# Fitting a nanobody to a helical face of a predicted DNA methylase

A protein surface that mixes oily and charged side chains poses two problems at once: a binder must cover the nonpolar groups closely, yet avoid stripping water from a charge without offering it a partner. Here the surface belongs to a predicted DNA modification methylase from Gammaproteobacteria, possibly a single domain of it, and the binder is a nanobody.

Target sequence: MPPYADLEVYSNNPNDLSNMDYDNFKKAYFEIIKKSCDMLKDNRFACFVVGEVRDKKGNYYNFVGDTIQAFLEAGLSYYNEMILVNVCGTMPMRAATPFKGSRKIGKVHQNVLVFVKGNPKIAAEYCGDVDVYIPNEDN

Starting nanobody: DVQLQASGGGSVQAGGSLRLSCVASQNIQGFLIPGWYRQVPGSQRERVALIAGAVTIYAGSVEGRFTISRDNAKNSIYLQMNNLKPEDSAVYYCRAMSPLSYWGQGTQVTVSS

Predicted complex (target, then binder):
């Protein structure tokens, strides 16, 4: 019985690229957020809408958590959290099958994350209307 | 699933130019981050360029020579490659990524001295 690490399956399998793709994505994602935040003027809010994503095994990647970390590492502060709830109509029972089978909860929301670069009181003064200030980011 | 089709490769002499195109089967704006990668036989794919909103990121070896762009109406991304060098020879892949990744088939670029 040979003990070995299956390094060839991991590192050299082109069909298995998706198993490493999140870490690769995460590095690029952090770079993009850092550059975006560097372009943001001081004393401004950044508003980012993000939802969780499941891996091949059905587990969350912790994409919302990683997004928060990326903004913190870019030097912003986590200022507000909001949950945008989508109307799911009159069909709450259609979510029961995934819950019975795998304990997955139906996802009818998005996470709205708000960060501040610098002083939040000054940032609020730059908001002219009651609408949320949203940086022009391509999601 | 997103299907990506890359094209525009070919052979060119050093100092020449090529323009790569990648067409997606559906809308790639929003949560997907488009980009170009390249691979020389025996090596891992390496990132060449990314575009996300107003942000572009280039590998140091191509900065100033390559330009990534996109046309959201055509669901397309482009890589304009100028002042090509023999070390730019590789198979070029387009990618659209979120926590999941979608890859196009490669297009060969060959730069002769």

Every structure and binding effect described here is computed, not measured. Residues are numbered sequentially along each chain, without an antibody numbering scheme. Mutations are always in the binder, and each variant is made from and compared with the reference, the best design so far.

## G30->Y, I57->F and S101->T

G30 in CDR1 has no steady contact, I57 in CDR2 lies against target E31, I32 and K35, and S101 in CDR3 touches target D21. The variant is predicted to lose much affinity. No reliable pose emerges, so crowding by the larger side chains is only a possible explanation.

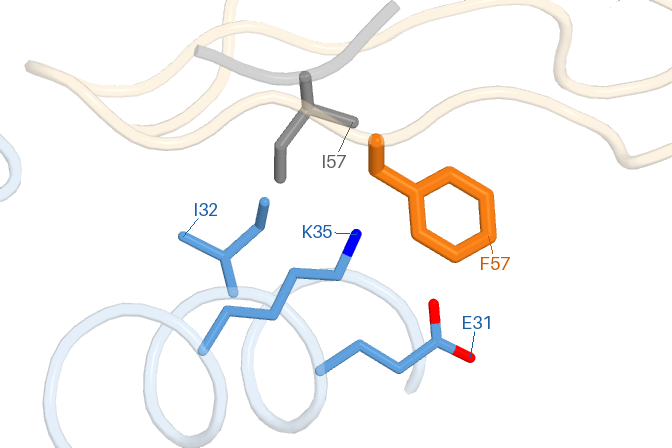
I57->F beside target E31, I32 and K35, with the old side chain gray, the new one orange and the target blue. Dashes in these pictures mark polar contacts in a single prediction; the text follows the consensus of the predictions, so the two can differ.

## S98->R and S101->G

In CDR3, S98 grazes target F25 and S101 meets target D21. Predicted affinity worsens, and the binder's placement becomes uncertain. Arginine may fit poorly beside the aromatic ring, or glycine may loosen the loop.

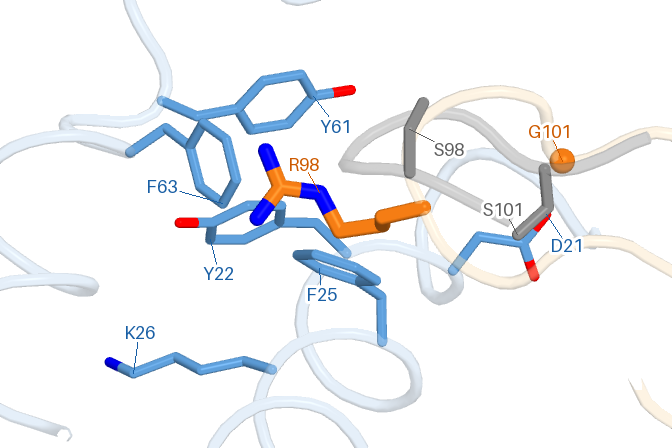
S98->R and S101->G laid onto the reference pose, near target D21, Y22 and F25.

## G30->L, V55->N and L100->V

G30 has no regular partner, V55 in CDR2 rests on target K35 and S36, and L100 in CDR3 on target Y61. Against the reference, these mutations are predicted to leave a far poorer binder. With no dependable pose, one can only suspect that a polar amide and a shorter valine both sacrifice nonpolar packing.

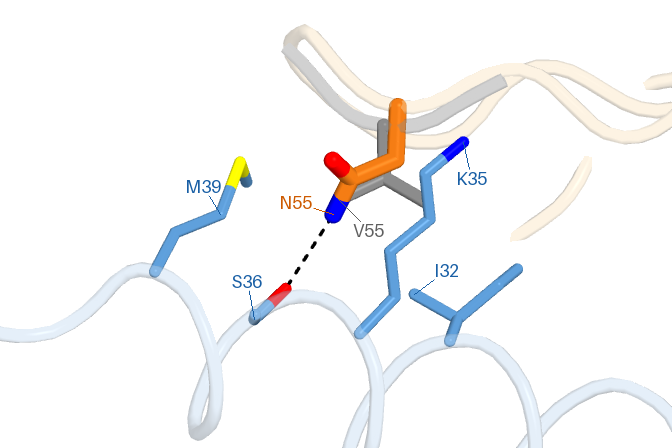
V55->N among target I32, K35, S36 and M39.

## F31->D, L50->V, G53->Y and P99->A

Binder F31 and G53 make no lasting contact. L50 touches target A28, and P99 nests among target Y22, F25, V53, Y61 and F63. This variant binds far worse in the prediction and finds no settled position. Removing proline's ring from an aromatic cluster is a plausible cost, though the other mutations may contribute.

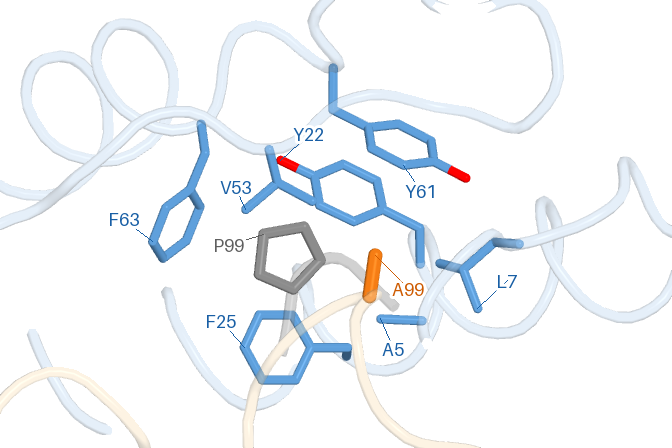
P99->A amid target Y22, F25, V53, Y61 and F63.

## T56->E and I57->N

The backbone of T56 hydrogen-bonds to target K35, while I57 covers target E31, I32 and K35. The variant is expected to bind much less strongly than the reference, and its pose is unresolved. Even between charged residues, the surface under position 57 may be chiefly hydrocarbon, which would suit asparagine poorly.

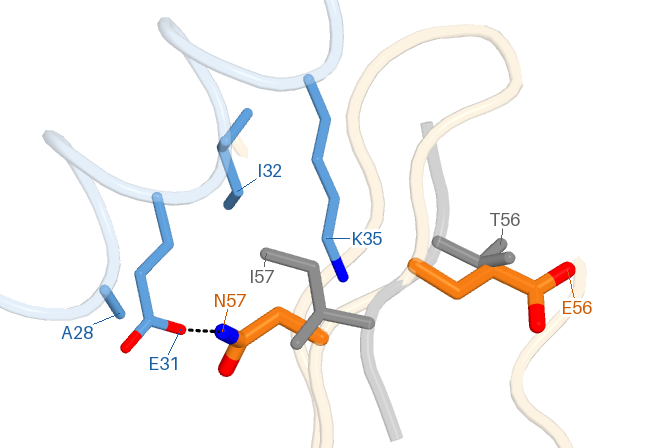
T56->E and I57->N near target E31, I32 and K35.

## G30->S, A52->M and R95->K

G30 lacks a partner, A52 in CDR2 touches target I32, and R95 in CDR3 forms a salt bridge with target D21 and a hydrogen bond with target N24. The variant is predicted to gain affinity and becomes the reference.

The pose shifts, and M52 reaches target I32, I33 and F48, while S30 and K95 make no steady contact. Binder V55 picks up target M39, and P99 leaves target Y61. Methionine's long, flexible chain plausibly buries enough nonpolar surface to outweigh the lost salt bridge, although its effect is not isolated.

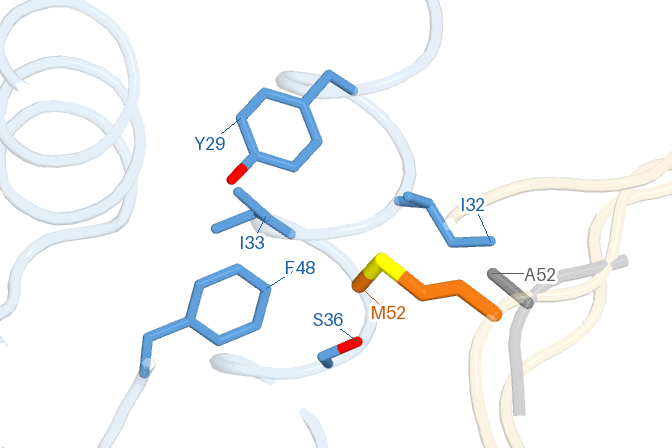
A52->M beside target I32, I33 and F48.

## L32->Y, M52->I, I57->P and S101->L

Binder L32 lies on target Y29, M52 on target I32, I33 and F48, and I57 on target E31 and I32. S101 now hydrogen-bonds to target D21. Computed affinity falls steeply, with no trustworthy pose. Leucine cannot supply serine's hydroxyl, and proline may distort the strand beside CDR2, but the causes cannot be separated.

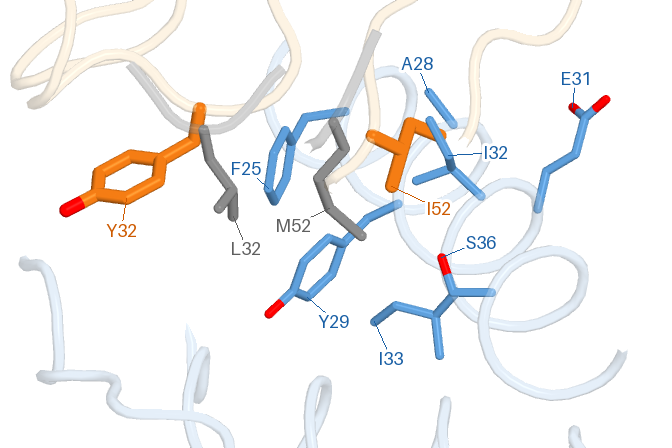
L32->Y and M52->I laid onto the reference pose, near target F25, Y29, I32 and I33.

## L100->I and S101->Y

L100 contacts target Y61, and S101 bonds to target D21. The pair is predicted to make a much poorer binder, whose position is undetermined. Branching close to the backbone at 100, or a large ring at 101, may disturb the shape of CDR3.

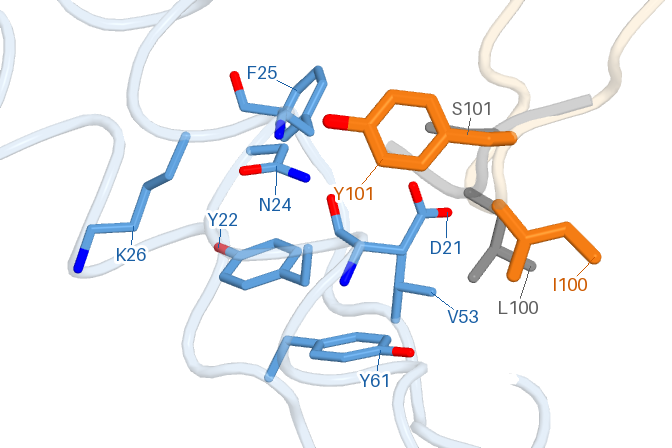
L100->I and S101->Y laid onto the reference pose, near target D21, F25 and Y61.

## L32->M and M52->F

Binder L32 touches target Y29, and M52 extends to target I32, I33 and F48. The modelled variant binds far worse and has no convincing pose. Both mutations preserve nonpolar character, which points to shape: a rigid ring may not follow the path that methionine takes.

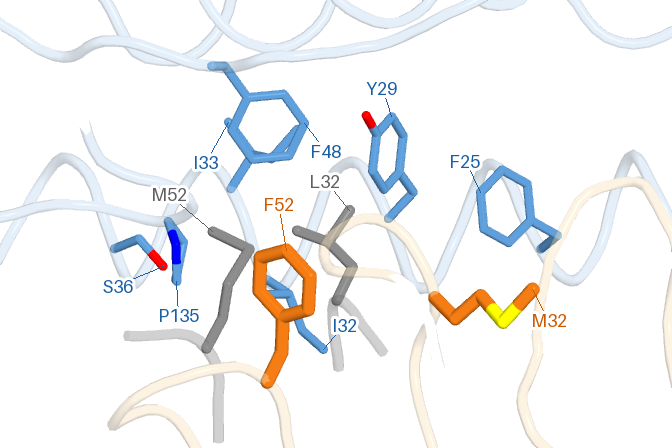
L32->M and M52->F near target Y29, I32, I33 and F48.

## L50->H, T56->S, I57->D and M97->R

L50 brushes target A28 and I32, T56 holds target K35 through its backbone, I57 covers target E31 and I32, and M97 rests on target F25. Predicted binding is much weaker than the reference's. The complex is too uncertain to read, but putting charges where hydrocarbon packed probably carries a desolvation cost.

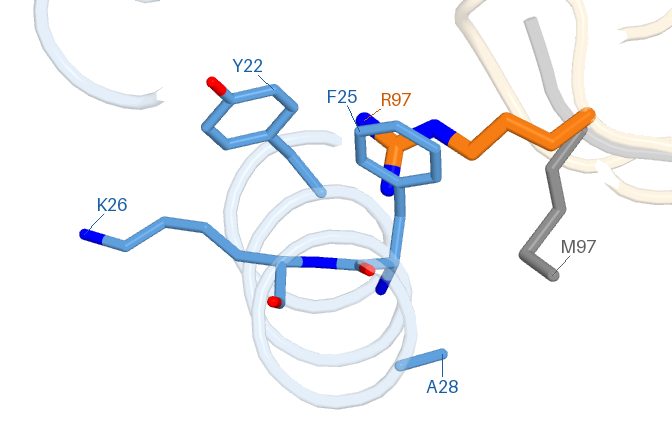
M97->R laid onto the reference pose, near target Y22, F25 and A28.

## I57->D and L100->V

I57 sits against target E31 and I32, and L100 against target Y61. The variant is predicted to lose a great deal of affinity, again without a clear pose. Aspartate would place a negative charge beside the target's glutamate, though the shorter valine may share responsibility.

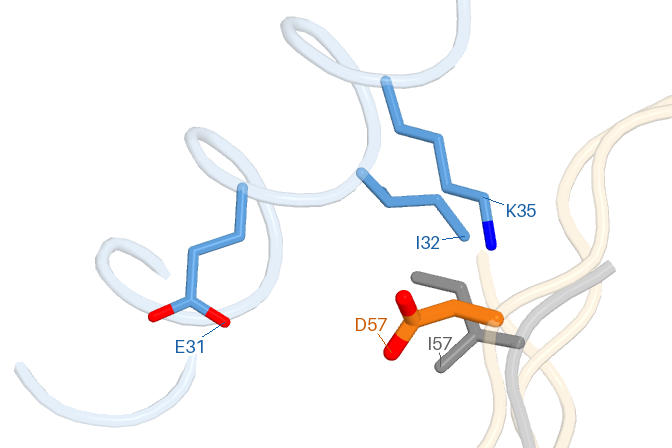
I57->D beside target E31, I32 and K35.

## M52->F, M97->E and L100->I

M52 contacts target I32, I33 and F48, M97 target F25, and L100 target Y61. Expected affinity drops sharply, and no placement is credible. A carboxylate is a poor partner for an aromatic face, but the other two mutations have also appeared in weaker variants.

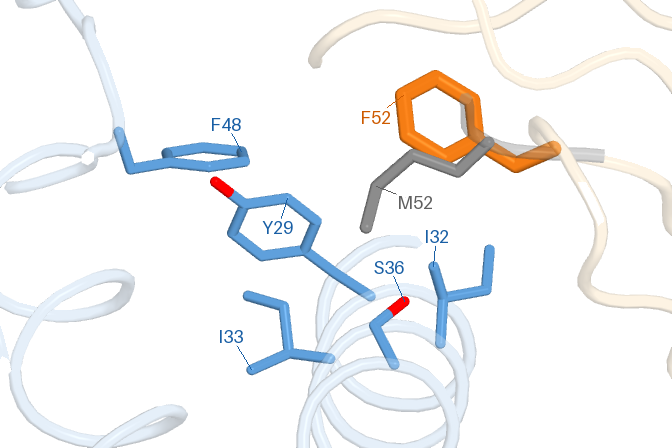
M52->F among target Y29, I32, I33 and F48.

## I28->L and P34->L

Neither of these CDR1 residues touches the target steadily. The mutations are predicted to leave a better binder, and both are carried forward.

Neither leucine makes steady contact, but the pose shifts and binder L32 moves from target Y29 to F63. The contacts do not explain the gain; replacing proline may let the loop settle differently.

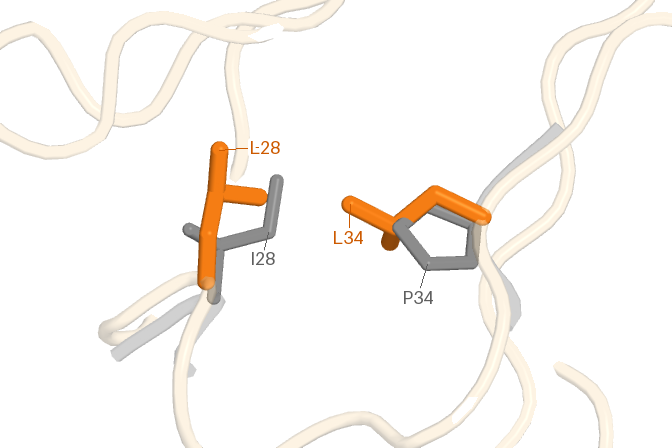
I28->L and P34->L, with no target residue close enough to be drawn.

## L32->M and G53->N

Binder L32 now lies on target F63, and G53 has no steady partner. The variant is predicted to bind about as well as the reference, which stays in place.

M32 spans target Y29, F48 and F63, and N53 skims target F48, so broader contact need not bring a gain. The tolerance of M32 here also suggests that phenylalanine at 52 caused the earlier loss with L32->M and M52->F, although the background differs.

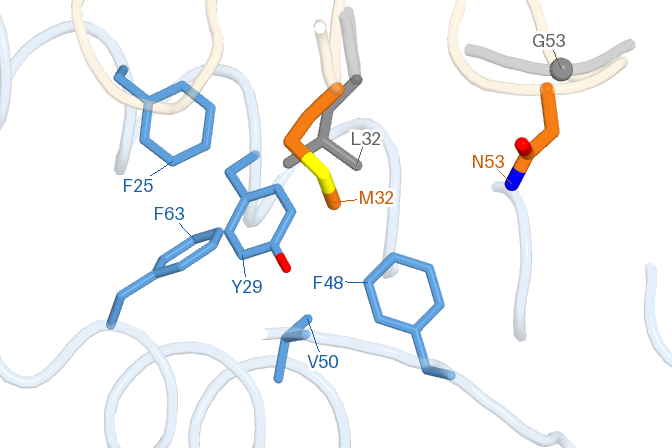
L32->M and G53->N near target Y29, F48 and F63.

## T56->P and P99->Y

T56 bonds through its backbone to target K35, and P99 fits against target Y22, F25, V53 and F63. The variant binds far less strongly in the calculation.

P56 keeps the backbone bond, whereas Y99 retains only target V53 and F63. As the pose shifts, binder L50, V55 and M97 lose target A28, I32 and F25, respectively. Tyrosine may be too large for proline's niche, though P56 could also move the binder.

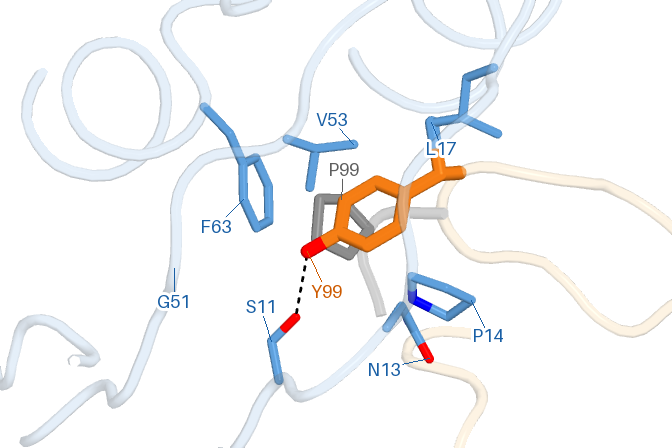
P99->Y near target V53 and F63.

## K95->N and S101->Y

K95 has no steady contact, and S101 only lightly meets target D21 and F25. The variant is predicted to lose affinity.

N95 remains unpartnered. Y101 lies against target N24 and F25 and hydrogen-bonds to the F25 backbone, while binder I33 loses target I32. The new contacts may come at the expense of fit elsewhere, or the loss of lysine's charge may matter near this acidic surface.

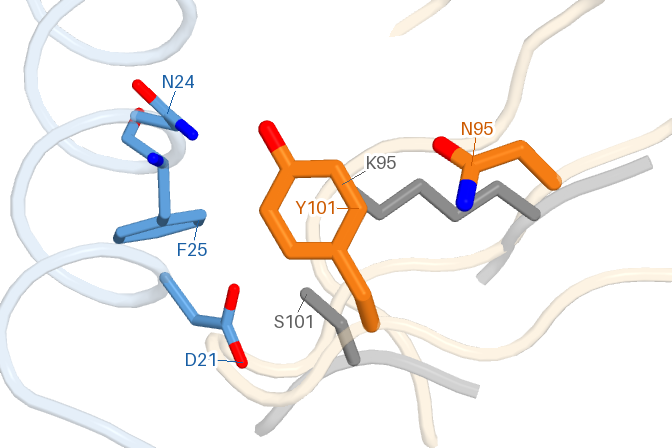
K95->N and S101->Y near target D21, N24 and F25.

## L32->M, G53->N, A54->G and L100->P

Binder L32 touches target F63, G53 and A54 make no steady contact, and L100 lies on target V53 and Y61. Predicted affinity improves, and this variant becomes the reference.

M32 reaches target F25, Y29, F48 and F63. N53 grazes target F48, G54 stays free, and P100 just meets target D21. In the framework, Y37 packs against and hydrogen-bonds to target E8, and R45 pairs with E8 backbone to backbone. Binder I33 loses target I32, and P99 loses target V53.

Since L32->M and G53->N alone changed little, the gain appears to need A54->G, L100->P or both. They may reshape the loops so that the framework can approach the target.

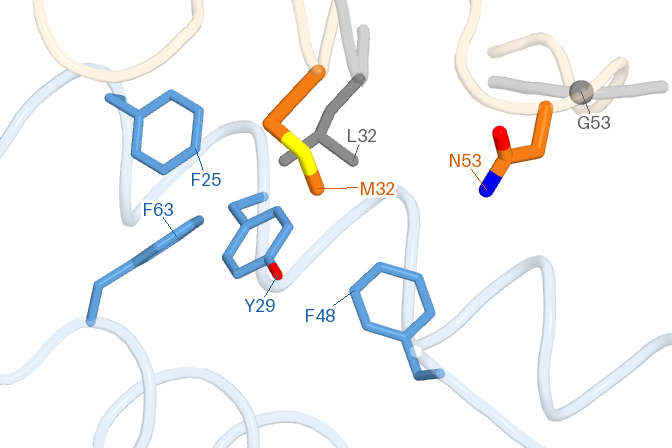
L32->M and G53->N near target F25, Y29, F48 and F63.

## What this target asks of a binder

That variant is the best overall, with a confidently modelled interface and far better predicted binding than the start. It carries I28->L, G30->S, L32->M, P34->L, A52->M, G53->N, A54->G, R95->K and L100->P.

Final nanobody: DVQLQASGGGSVQAGGSLRLSCVASQNLQSFMILGWYRQVPGSQRERVALIMNGVTIYAGSVEGRFTISRDNAKNSIYLQMNNLKPEDSAVYYCKAMSPPSYWGQGTQVTVSS

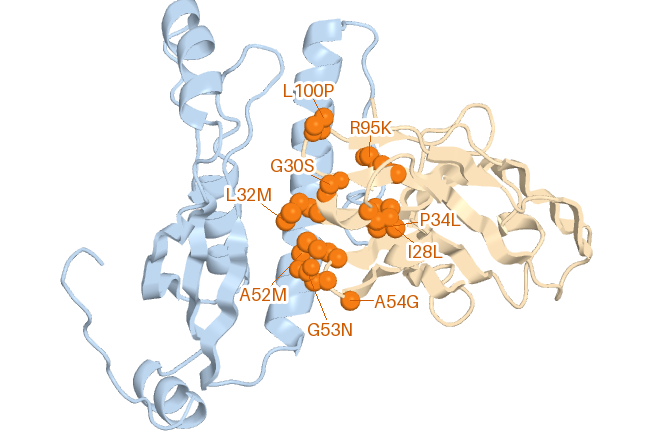
The final complex, with the target pale blue, the binder pale orange and side chains that differ from the start as orange spheres.

The predictions favor a nonpolar center built from adaptable side chains. Binder M32, I33, M52 and M97 together cover target F25, Y29, I32, F48 and F63. L50, V55 and I57 follow the helix from target A28 to M39, and compact P99 sits among target Y22, F25, Y61 and F63.

At the rim, they favor polar partners for the target's charges: a small hydroxyl at binder 101 for target D21, R47 for target D6 and E31, and Y37 and K95 for target E8, with which the lysine now forms a salt bridge. Backbone bonds from binder R45, R47 and T56 complete the edge.

The predictions disfavor aromatic rings at binder 52, 99 and 101, charges at 97, and the polar, aromatic or proline replacements tried for I57. Branched valine or isoleucine at 100 also appears only in weaker variants. These cautions all come from combined mutations, so they are firmer as a pattern than as verdicts on single residues.